# Edits to an antibody Fv against a cupin domain-containing protein

The target is a cupin domain-containing protein: MVEPVNLKEHIEYSTGSVVSRTLKENRAGTITLFAFDAGQGLSEHSAPFDAVVQVIDGEGRFIIGGEEHDLKSGQLIIMPANVPHAVRAKQKFKMLLTMLRA

The starting Fv, numbered sequentially along each chain, is: VH: QVQLQQSGPRLVRPSQTLSLTCAISGDSISTLYIPWSWIRQSPSRGLEWLGRTVYKSKWNNEYAVSVKSRITVNPDTSRNQFTLQLNSVTPEDTALYYCARIISGPLGHYFAYWGQGTLVTVSS VL: QSALTQPASVSGSPGQSITISCTGTSSDIGKYSYVTWYQQHPDKAPKVLLYYARIRPSGVSSRFSGSKSGNTASLTISGLQAEDQADYHCSSYTSSKQWVFGGGTKLTVL

This is the structural model for those sequences.
């Protein structure tokens, strides 16, 4: 992909849904957009790699190791490898998720 | 764009070895942490995952319990392909065989790319 | 014997909503959210509709939605259309590092 993209416009919200769009996948990791409608979320899980989350629209709630963090547009948080985490959308929001395989 | 192209014989006699090849374009078989899998489908069993190979510093294989004693999945980096070998086949191994690749990410564990399928009949 | 239980068939009329269940155990669907739903038309490879129980890849119709509760995942198709007539498969990943599938559900649109 050689053209710049507007991240907010590159994925659309869908009523009652979580939508994803993978931008890149290779041996170093992944870059994926997510759009959450209000009331949606991702149940608690852990992964063997660090995940870097950047909120690009709205505000999302991230539960990491049992602690809640509310992130708004422009903020970033790292969900460490092997720490359980969950995502909740009190209101609709979009995020860019980068998985690092190092 | 990742594409998977299958080849191999469509008729195998009982007790022989079923051997299929999956050629990869648009990606490298050596891409770290990407599983390359074989899945088969029959009317009696539906879809059935058979096994996969993945490169993580070395080649690592995992096989379905039901076929573990008879199956081998081999990467071929020089031809950018991987093979399925299933030994000692019986008519129960008659199925439509697919190769498939997972989209791999923290939440992306699903078979996104599939070969065209090869119907293999095991019969005398 | 598939590891996950799906109804063998379901039917509905155009415009209706239908739900297909996929029941597993506490070591697969009950433990992980790695539930994937696939649609398969005759003579075609399966196509992903939903992964992680509810995430819809961009390009899949918003009429497809999913949920999970306990050991059971559900696929809901709203506004049923003729092209939805197909086989539907669920899959999960187990604590013993195995991919497992349901037996499949044939959807007939009347």
């Amino acid at each position: 992909m050689v053209e710049p993209v507007n991240l907010k416009e590159h994925i659309e919200y869908s009523t009652g849904s979580v939508v994803s769009r993978t931008l890149k996948e290779n041996r170093a990791g992944t870059i994926t957009l997510f759009a959450f409608d209000a009331g949606q979320g991702l149940s608690e899980h852990s992964a063997p790699f660090d995940a870097v989350v950047q909120v690009i629209d709205g505000e999302g709630r991230f539960i990491i190791g049992g602690e809640e963090h509310d992130l708004k547009s422009g903020q970033l948080i790292i969900m460490p490898a092997n720490v359980p985490h969950a995502v909740r959308a009190k209101q609709k929001f979009k995020m860019l998720l980068t998985m690092l395989r190092a | 764009q990742v594409q998977l192209q299958q080849s191999g014989p469509r008729l195998v006699r009982p007790s022989q070895t079923l051997s299929l090849t999956c050629a990869i374009s648009g990606d490298s078989i050596s891409t770290l942490y990407i599983p390359w899998s074989w899945i088969r489908q029959s009317p009696s069993r539906g879809l059935e995952w058979l096994g996969r190979t993945v490169y993580k510093s070395k080649w690592n294989n995992e096989y379905a319990v039901s076929v573990k004693s008879r199956i081998t999945v081999n990467p071929d980096t020089s031809r950018n392909q991987f093979t399925l070998q299933l030994n000692s086949v019986t008519p129960e191994d008659t199925a439509l065989y697919y190769c498939a690749r997972i989209i791999s990410g923290p939440l992306g564990h699903y078979f996104a790319y599939w070969g065209q399928g090869t119907l293999v009949t095991v019969s005398s | 014997q598939s590891a996950l239980t799906q109804p063998a068939s379901v039917s509905g009329s155009p415009g209706q909503s239908i739900t297909i269940s996929c029941t597993g155990t506490s070591s697969d669907i009950g433990k992980y959210s790695y539930v994937t739903w696939y649609q398969q038309h005759p003579d075609k490879a399966p196509k992903v509709l939903l992964y992680y129980a509810r995430i819809r890849p961009s390009g899949v119709s918003s009429r497809f939605s999913g949920s999970k509760s306990g050991n059971t995942a559900s696929l809901t198709i709203s506004g049923l259309q003729a092209e939805d007539q197909a086989d539907y498969h669920c899959s999960s990943y187990t604590s013993s590092k195995q991919w497992v599938f349901g037996g499949g559900t044939k959807l007939t649109v009347l």

All structures and outcomes described here come from computation, and none has been measured experimentally.

## 1. Heavy Arg101Asn

For heavy Arg101Asn, predicted binding to the target is lower than for the starting design. This CDR-H3 arginine forms a salt bridge with target Glu25. Asparagine is shorter and neutral, so the lost charge pairing is a likely cause, although the mutant cannot be placed reliably on the target. The starting design remains the current lead.

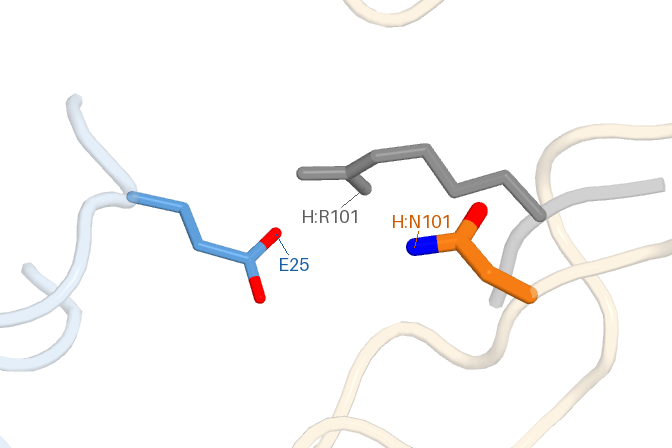
Heavy Arg101Asn beside target Glu25, with the old side chain gray, the new one orange and the target blue. In every panel, a dashed line is a polar contact in that particular model; only those that persist from model to model count as bonds in the text.

## 2. Light Ser33Arg

The light Ser33Arg mutant's modelled engagement with the target fades. In the current lead, this CDR-L1 serine hydrogen-bonds to target Ser43. The mutant's binding geometry is uncertain, but a long, positively charged side chain may fit poorly in place of a small hydroxyl group. The edit is dropped.

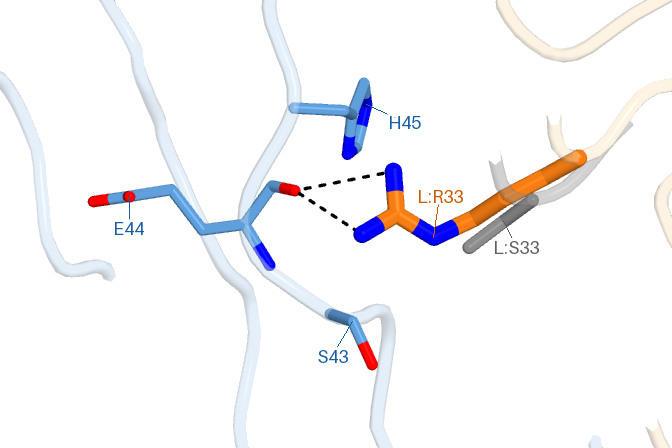
Light Ser33Arg with target Ser43, Glu44 and His45.

## 3. Heavy Leu32Tyr/light Arg54Glu

The heavy Leu32Tyr/light Arg54Glu mutant is expected to bind far less strongly. Before the edits, heavy Leu32 in CDR-H1 grazes target Arg101, and light Arg54 in CDR-L2 rests against target Val18. No dependable complex emerges afterwards, and these modest contacts do not reveal whether the added ring or the charge reversal is responsible. Neither edit is kept.

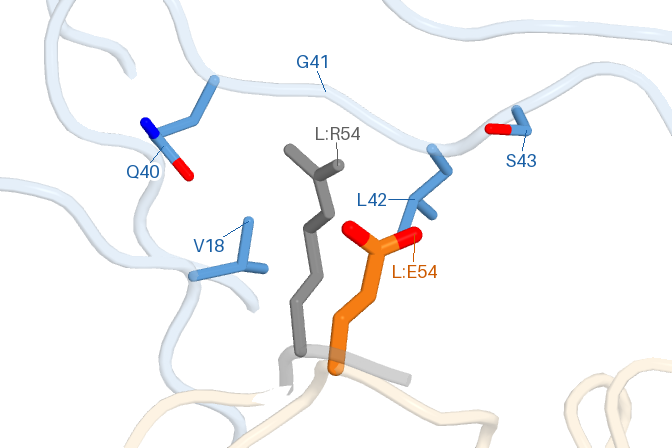
Light Arg54Glu near target Val18, Gln40 and Leu42.

## 4. Light Tyr52Arg/Pro57Ser

The light Tyr52Arg/Pro57Ser mutant binds the target much worse in the prediction. Light Tyr52 in CDR-L2 lies against target Leu42 and His45 and hydrogen-bonds to His45 and the Ser43 backbone, whereas light Pro57 only brushes target Ser20. The mutant's contacts are unresolved. Losing the tyrosine's ring and hydroxyl is a plausible cost, but removing proline could also loosen the loop. Both edits are discarded.

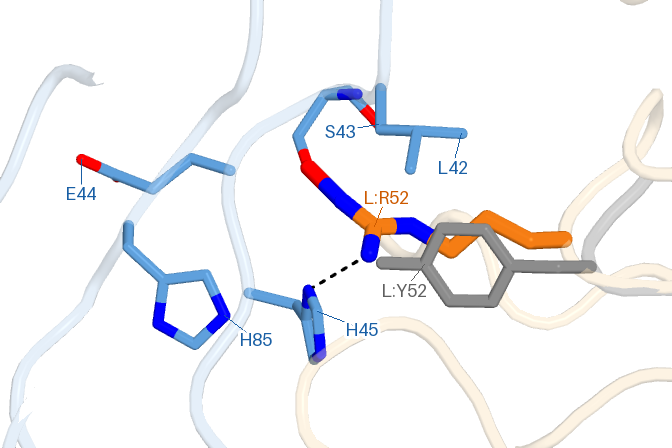
Light Tyr52Arg among target Leu42, Ser43, Glu44, His45 and His85.

## 5. Light Ser33Asp

With light Ser33Asp, the modelled Fv appears to bind the target more tightly. Aspartate keeps the hydrogen bond that serine makes to target Ser43. Its carboxylate may be a better acceptor, and a preference for a short acceptor would also fit the loss with arginine here. This mutant becomes the current lead.

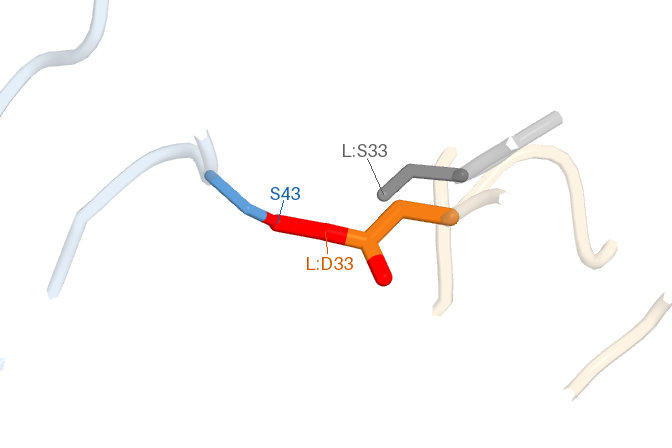
Light Ser33Asp next to target Ser43.

## 6. Heavy Tyr33Asp/light Ile55Val

Against the current lead, heavy Tyr33Asp/light Ile55Val is predicted to make the Fv a far better binder. In CDR-H1, heavy Asp33 retains the tyrosine's contact with target Phe49 and adds a backbone hydrogen bond to target Arg101. Neighbouring heavy Leu32 gains the same interactions. In CDR-L2, light Val55 still meets target Val18 but gives up the isoleucine's contacts with Ser20, Phe34 and Leu42.

Elsewhere, light Tyr52 gains a hydrogen bond to target Ser43, and heavy Pro106 leaves target Met99. A better-seated CDR-H1 may explain the gain, but this mutant does not separate the edits. Both are carried forward.

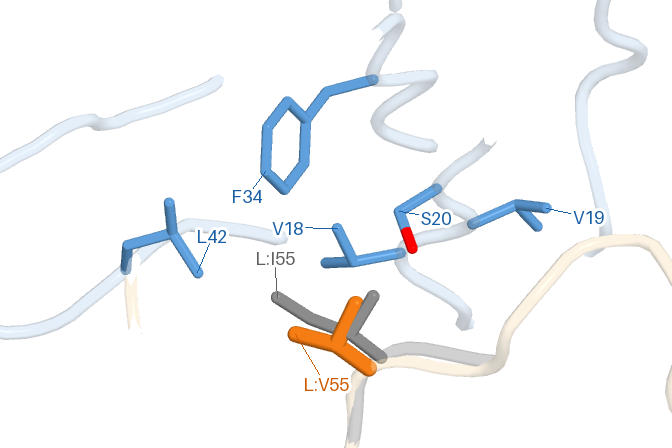
Light Ile55Val with target Val18, Ser20, Phe34 and Leu42.

## 7. Heavy Leu32Ser/Ser104Gly

For heavy Leu32Ser/Ser104Gly, computed binding is much lower. Both positions keep their backbone hydrogen bonds. However, heavy Ser32 lacks the leucine's nonpolar contact with target Phe49 and Ala102, and heavy Gly104 in CDR-H3 loses the serine's side-chain hydrogen bond and packing with target Glu25. One or both side chains therefore seem to matter, and the current lead stands.

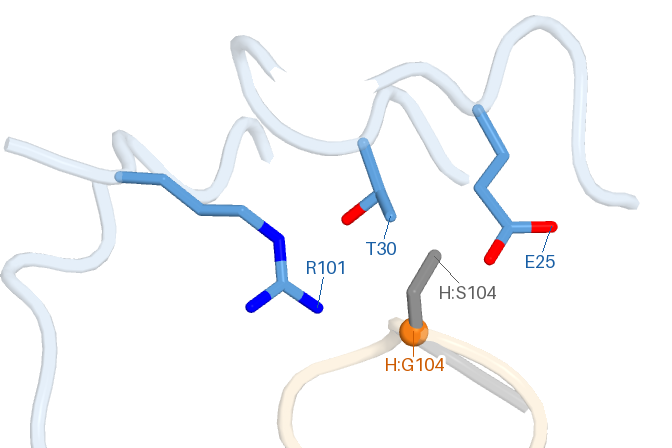
Heavy Ser104Gly beside target Glu25, Thr30 and Arg101.

## 8. Heavy Leu107Ser/light Val55Tyr

The heavy Leu107Ser/light Val55Tyr mutant's predicted engagement with the target fades sharply. Heavy Leu107 in CDR-H3 covers target Phe34, Leu42 and His45, while light Val55 meets nearby target Val18. Serine could leave this largely hydrophobic patch uncovered and tyrosine could crowd it, but there is no trustworthy model of the mutant complex to confirm either. Neither edit is retained.

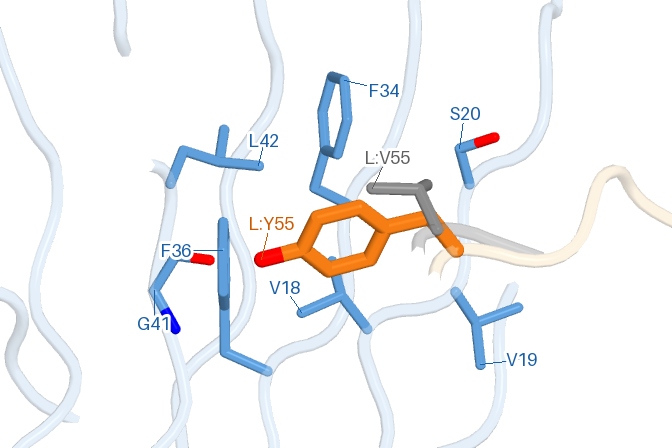
Light Val55Tyr, superimposed on the earlier design's pose, near target Val18, Phe34 and Leu42.

## 9. Light Val55Ile/Arg56Gly

The light Val55Ile/Arg56Gly mutant is expected to bind far less strongly. In the current lead, light Val55 touches target Val18, while light Arg56 hydrogen-bonds to target Ser14 and pairs its backbone with those of target Val18 and Ser20. The mutant's placement is uncertain. Glycine's flexibility may destabilize this strand-like pairing, although the pair of edits leaves the cause open. Both are dropped.

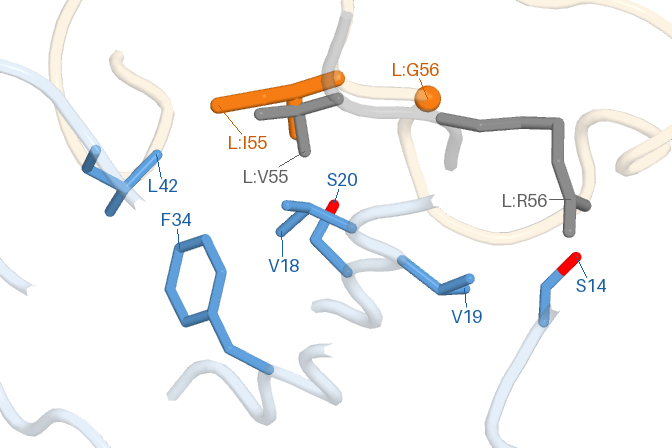
Light Val55Ile/Arg56Gly, overlaid on the earlier design's pose, with target Ser14, Val18, Ser20 and Phe34.

## 10. Heavy Ser30Gln/Ile34Glu

The heavy Ser30Gln/Ile34Glu mutant binds the target much worse in the model. In CDR-H1, heavy Gln30 loses the serine's marginal contact with target Arg27. Heavy Glu34 lies against target Arg101, as isoleucine does, and adds a salt bridge to it.

However, heavy Leu32 loses its backbone hydrogen bond to that arginine, heavy Ser104 loses its hydrogen bonds to target Glu25, and heavy Arg101 comes close to the like-charged target Arg101. These shifts seem to outweigh the salt bridge and the new contacts made by heavy Ile103 and Pro106. The current lead is unchanged.

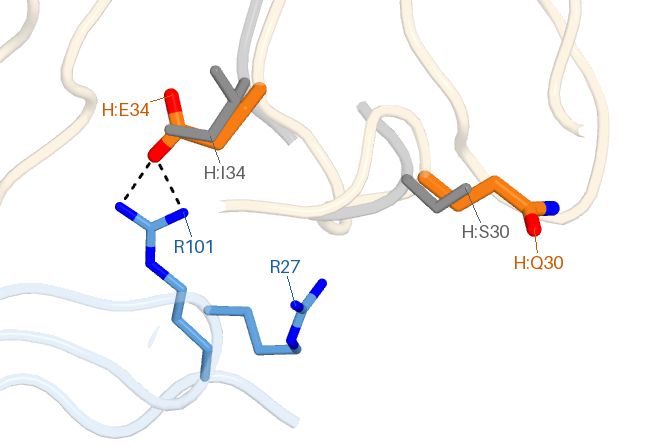
Heavy Ser30Gln/Ile34Glu with target Arg27 and Arg101.

## 11. Light Arg54Ser/Ser58Arg

With light Arg54Ser/Ser58Arg, the modelled Fv appears to bind far less tightly. Light position 54 only skims the target with either side chain. Light Arg58 preserves the serine's backbone pairing with target Ser20 and its contact with target Arg21, but now brings positive charges together. Repulsion may contribute, as may lost packing at heavy Ser104, Pro106 and Leu107, although Pro106 regains target Met99. The edits are set aside.

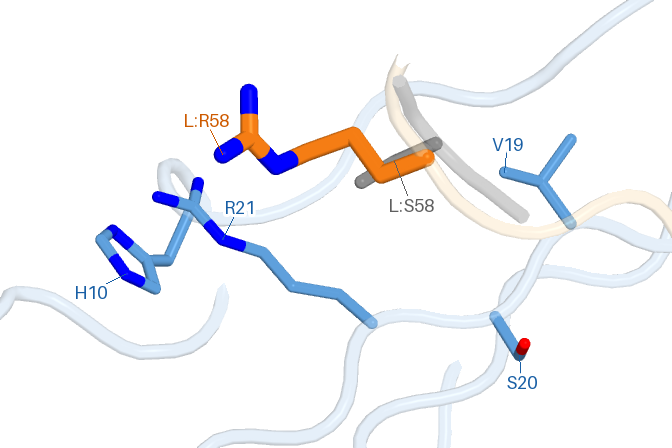
Light Ser58Arg near target His10, Val19, Ser20 and Arg21.

## 12. Light Asp33Leu/Tyr52Lys

Against the current lead, light Asp33Leu/Tyr52Lys is predicted to leave the Fv a much poorer binder. Light Leu33 trades a hydrogen bond to target Ser43 for packing against Leu42, Ser43 and His45. Light Lys52 hydrogen-bonds to target His45 but loses the tyrosine's bonds to Ser43 and contact with Leu42. Heavy Ser104 also disengages from target Glu25. The new packing apparently cannot replace these polar interactions, and neither edit is kept.

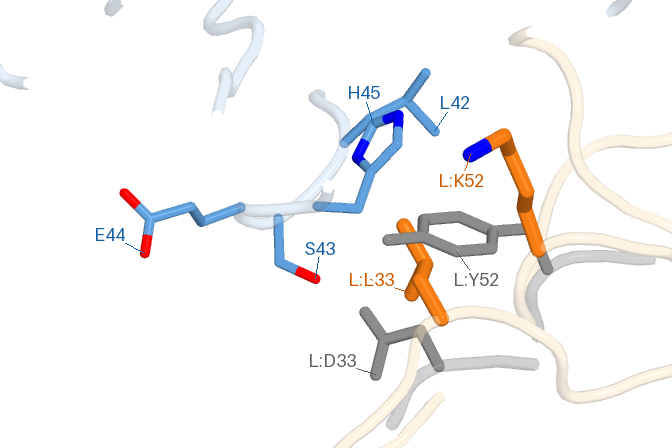
Light Asp33Leu/Tyr52Lys alongside target Leu42, Ser43, Glu44 and His45.

## 13. Heavy Tyr113Phe/light Tyr51Arg

For heavy Tyr113Phe/light Tyr51Arg, predicted binding is far lower. Heavy Tyr113 in CDR-H3 touches and hydrogen-bonds to target Glu25, whereas phenylalanine, lacking the hydroxyl, holds no stable contact. In the framework, light Arg51 keeps the tyrosine's hydrogen bond to target Ser20 but introduces a charge.

Heavy Ser104 also loses its hydrogen bonds to target Glu25, and heavy Leu32 leaves target Phe49. A weakened network around Glu25 is a plausible cause, though either edit could contribute. Both are discarded.

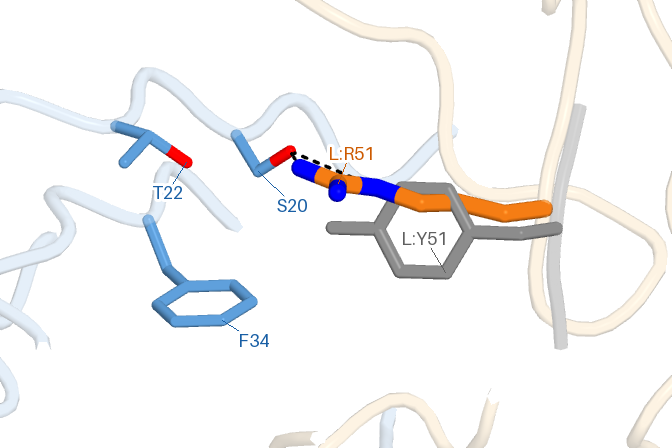
Light Tyr51Arg with target Ser20, Thr22 and Phe34.

## 14. Heavy Ile103Ser

The heavy Ile103Ser mutant's computed engagement with the target intensifies. Both side chains make only glancing contact with target Glu25, so the contacts do not explain the gain. A small polar residue may simply suit this part of CDR-H3 better, next to a carboxylate. The mutant becomes the current lead.

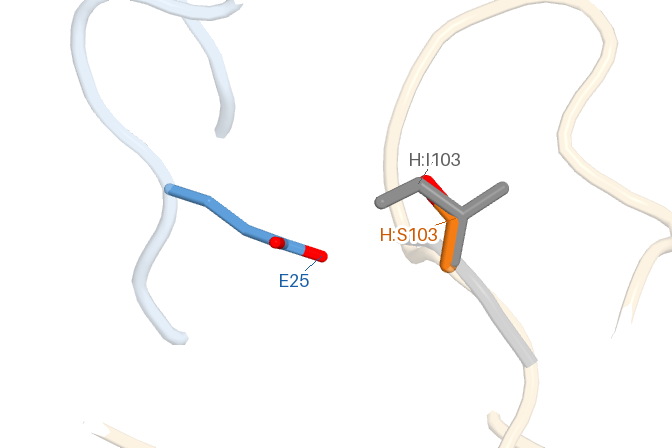
Heavy Ile103Ser beside target Glu25.

## 15. Light Val55Ile

The light Val55Ile mutant is expected to bind about as strongly as the current lead. Isoleucine keeps the contact with target Val18 and again reaches Phe34 and Leu42, while heavy Ser28 loses a hydrogen bond to target Arg27. Valine is retained.

This near equivalence points to heavy Tyr33Asp as the main source of the gain in mutant 6, and to light Arg56Gly for the loss in mutant 9, although the backgrounds differ.

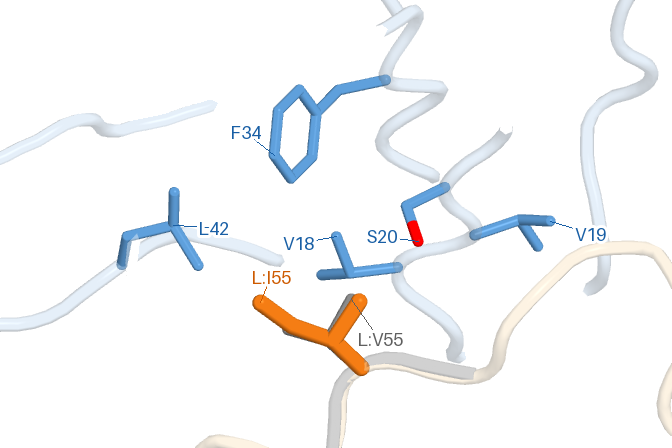
Light Val55Ile among target Val18, Ser20, Phe34 and Leu42.

## 16. Light Arg56Phe

The light Arg56Phe mutant is predicted to bind the target about as well as the current lead. Phenylalanine exchanges the hydrogen bond to target Ser14 for packing against Ser17, and the backbone pairing with target Val18 and Ser20 persists. Heavy Ser28 loses its bond to target Arg27. Taken with the glycine-containing mutant, this suggests that a stable backbone matters more here than the arginine's charge. The edit is not adopted.

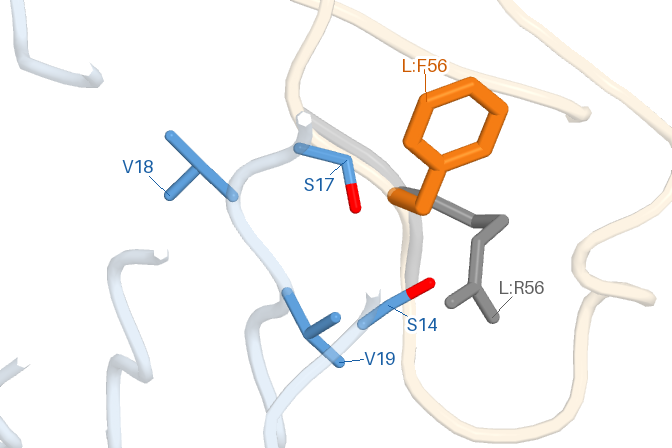
Light Arg56Phe with target Ser14, Ser17, Val18 and Val19.

## Final design and what the predictions favor

The best design is mutant 14, which carries heavy Tyr33Asp/Ile103Ser and light Ser33Asp/Ile55Val. Its interface is modelled with confidence, and it is predicted to bind far better than the starting Fv.

Its sequence is: VH: QVQLQQSGPRLVRPSQTLSLTCAISGDSISTLDIPWSWIRQSPSRGLEWLGRTVYKSKWNNEYAVSVKSRITVNPDTSRNQFTLQLNSVTPEDTALYYCARISSGPLGHYFAYWGQGTLVTVSS VL: QSALTQPASVSGSPGQSITISCTGTSSDIGKYDYVTWYQQHPDKAPKVLLYYARVRPSGVSSRFSGSKSGNTASLTISGLQAEDQADYHCSSYTSSKQWVFGGGTKLTVL

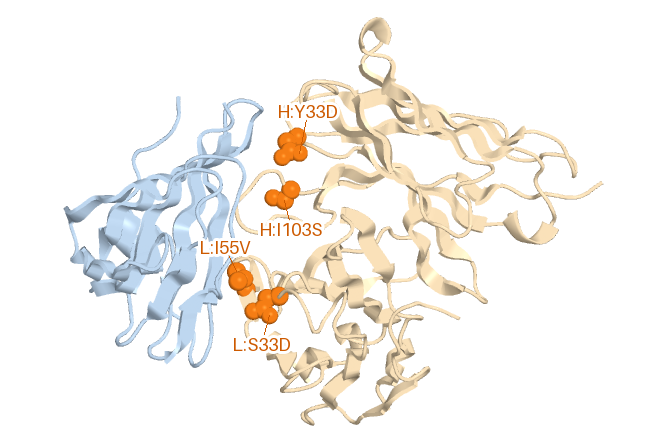
The final complex, with the target pale blue, the Fv pale orange and the side chains that differ from the start as orange spheres.

The predictions favor a binder that surrounds target Glu25 with a positive charge and hydroxyl groups, supplied by heavy Arg101, Ser104 and Tyr113, with serine preferred to isoleucine at heavy position 103. Nonpolar heavy Pro106 and Leu107 cover the target surface around Phe34, Leu42, Leu97 and Met99. Heavy Leu32 and Asp33 rest against target Phe49 and make backbone hydrogen bonds to target Arg101.

On the light chain, the predictions favor hydrogen-bonding partners for target Ser43, namely a short acidic residue at position 33 and tyrosine at 52. Light Tyr51 bonds to target Ser20, and the backbone of light positions 56 and 58 pairs with the target strand at Val18 and Ser20. Light position 55 accepts valine or isoleucine, and 56 accepts arginine or phenylalanine.

Single edits argue against asparagine at heavy 101 and arginine at light 33. Paired edits argue, less decisively, against shrinking the heavy-chain leucines at 32 and 107, and against a bulky ring at light 55, glycine at light 56 or a positive charge beside target Arg21. New contacts, even a salt bridge, are not favored when they come at the expense of the hydrogen bonds around target Glu25.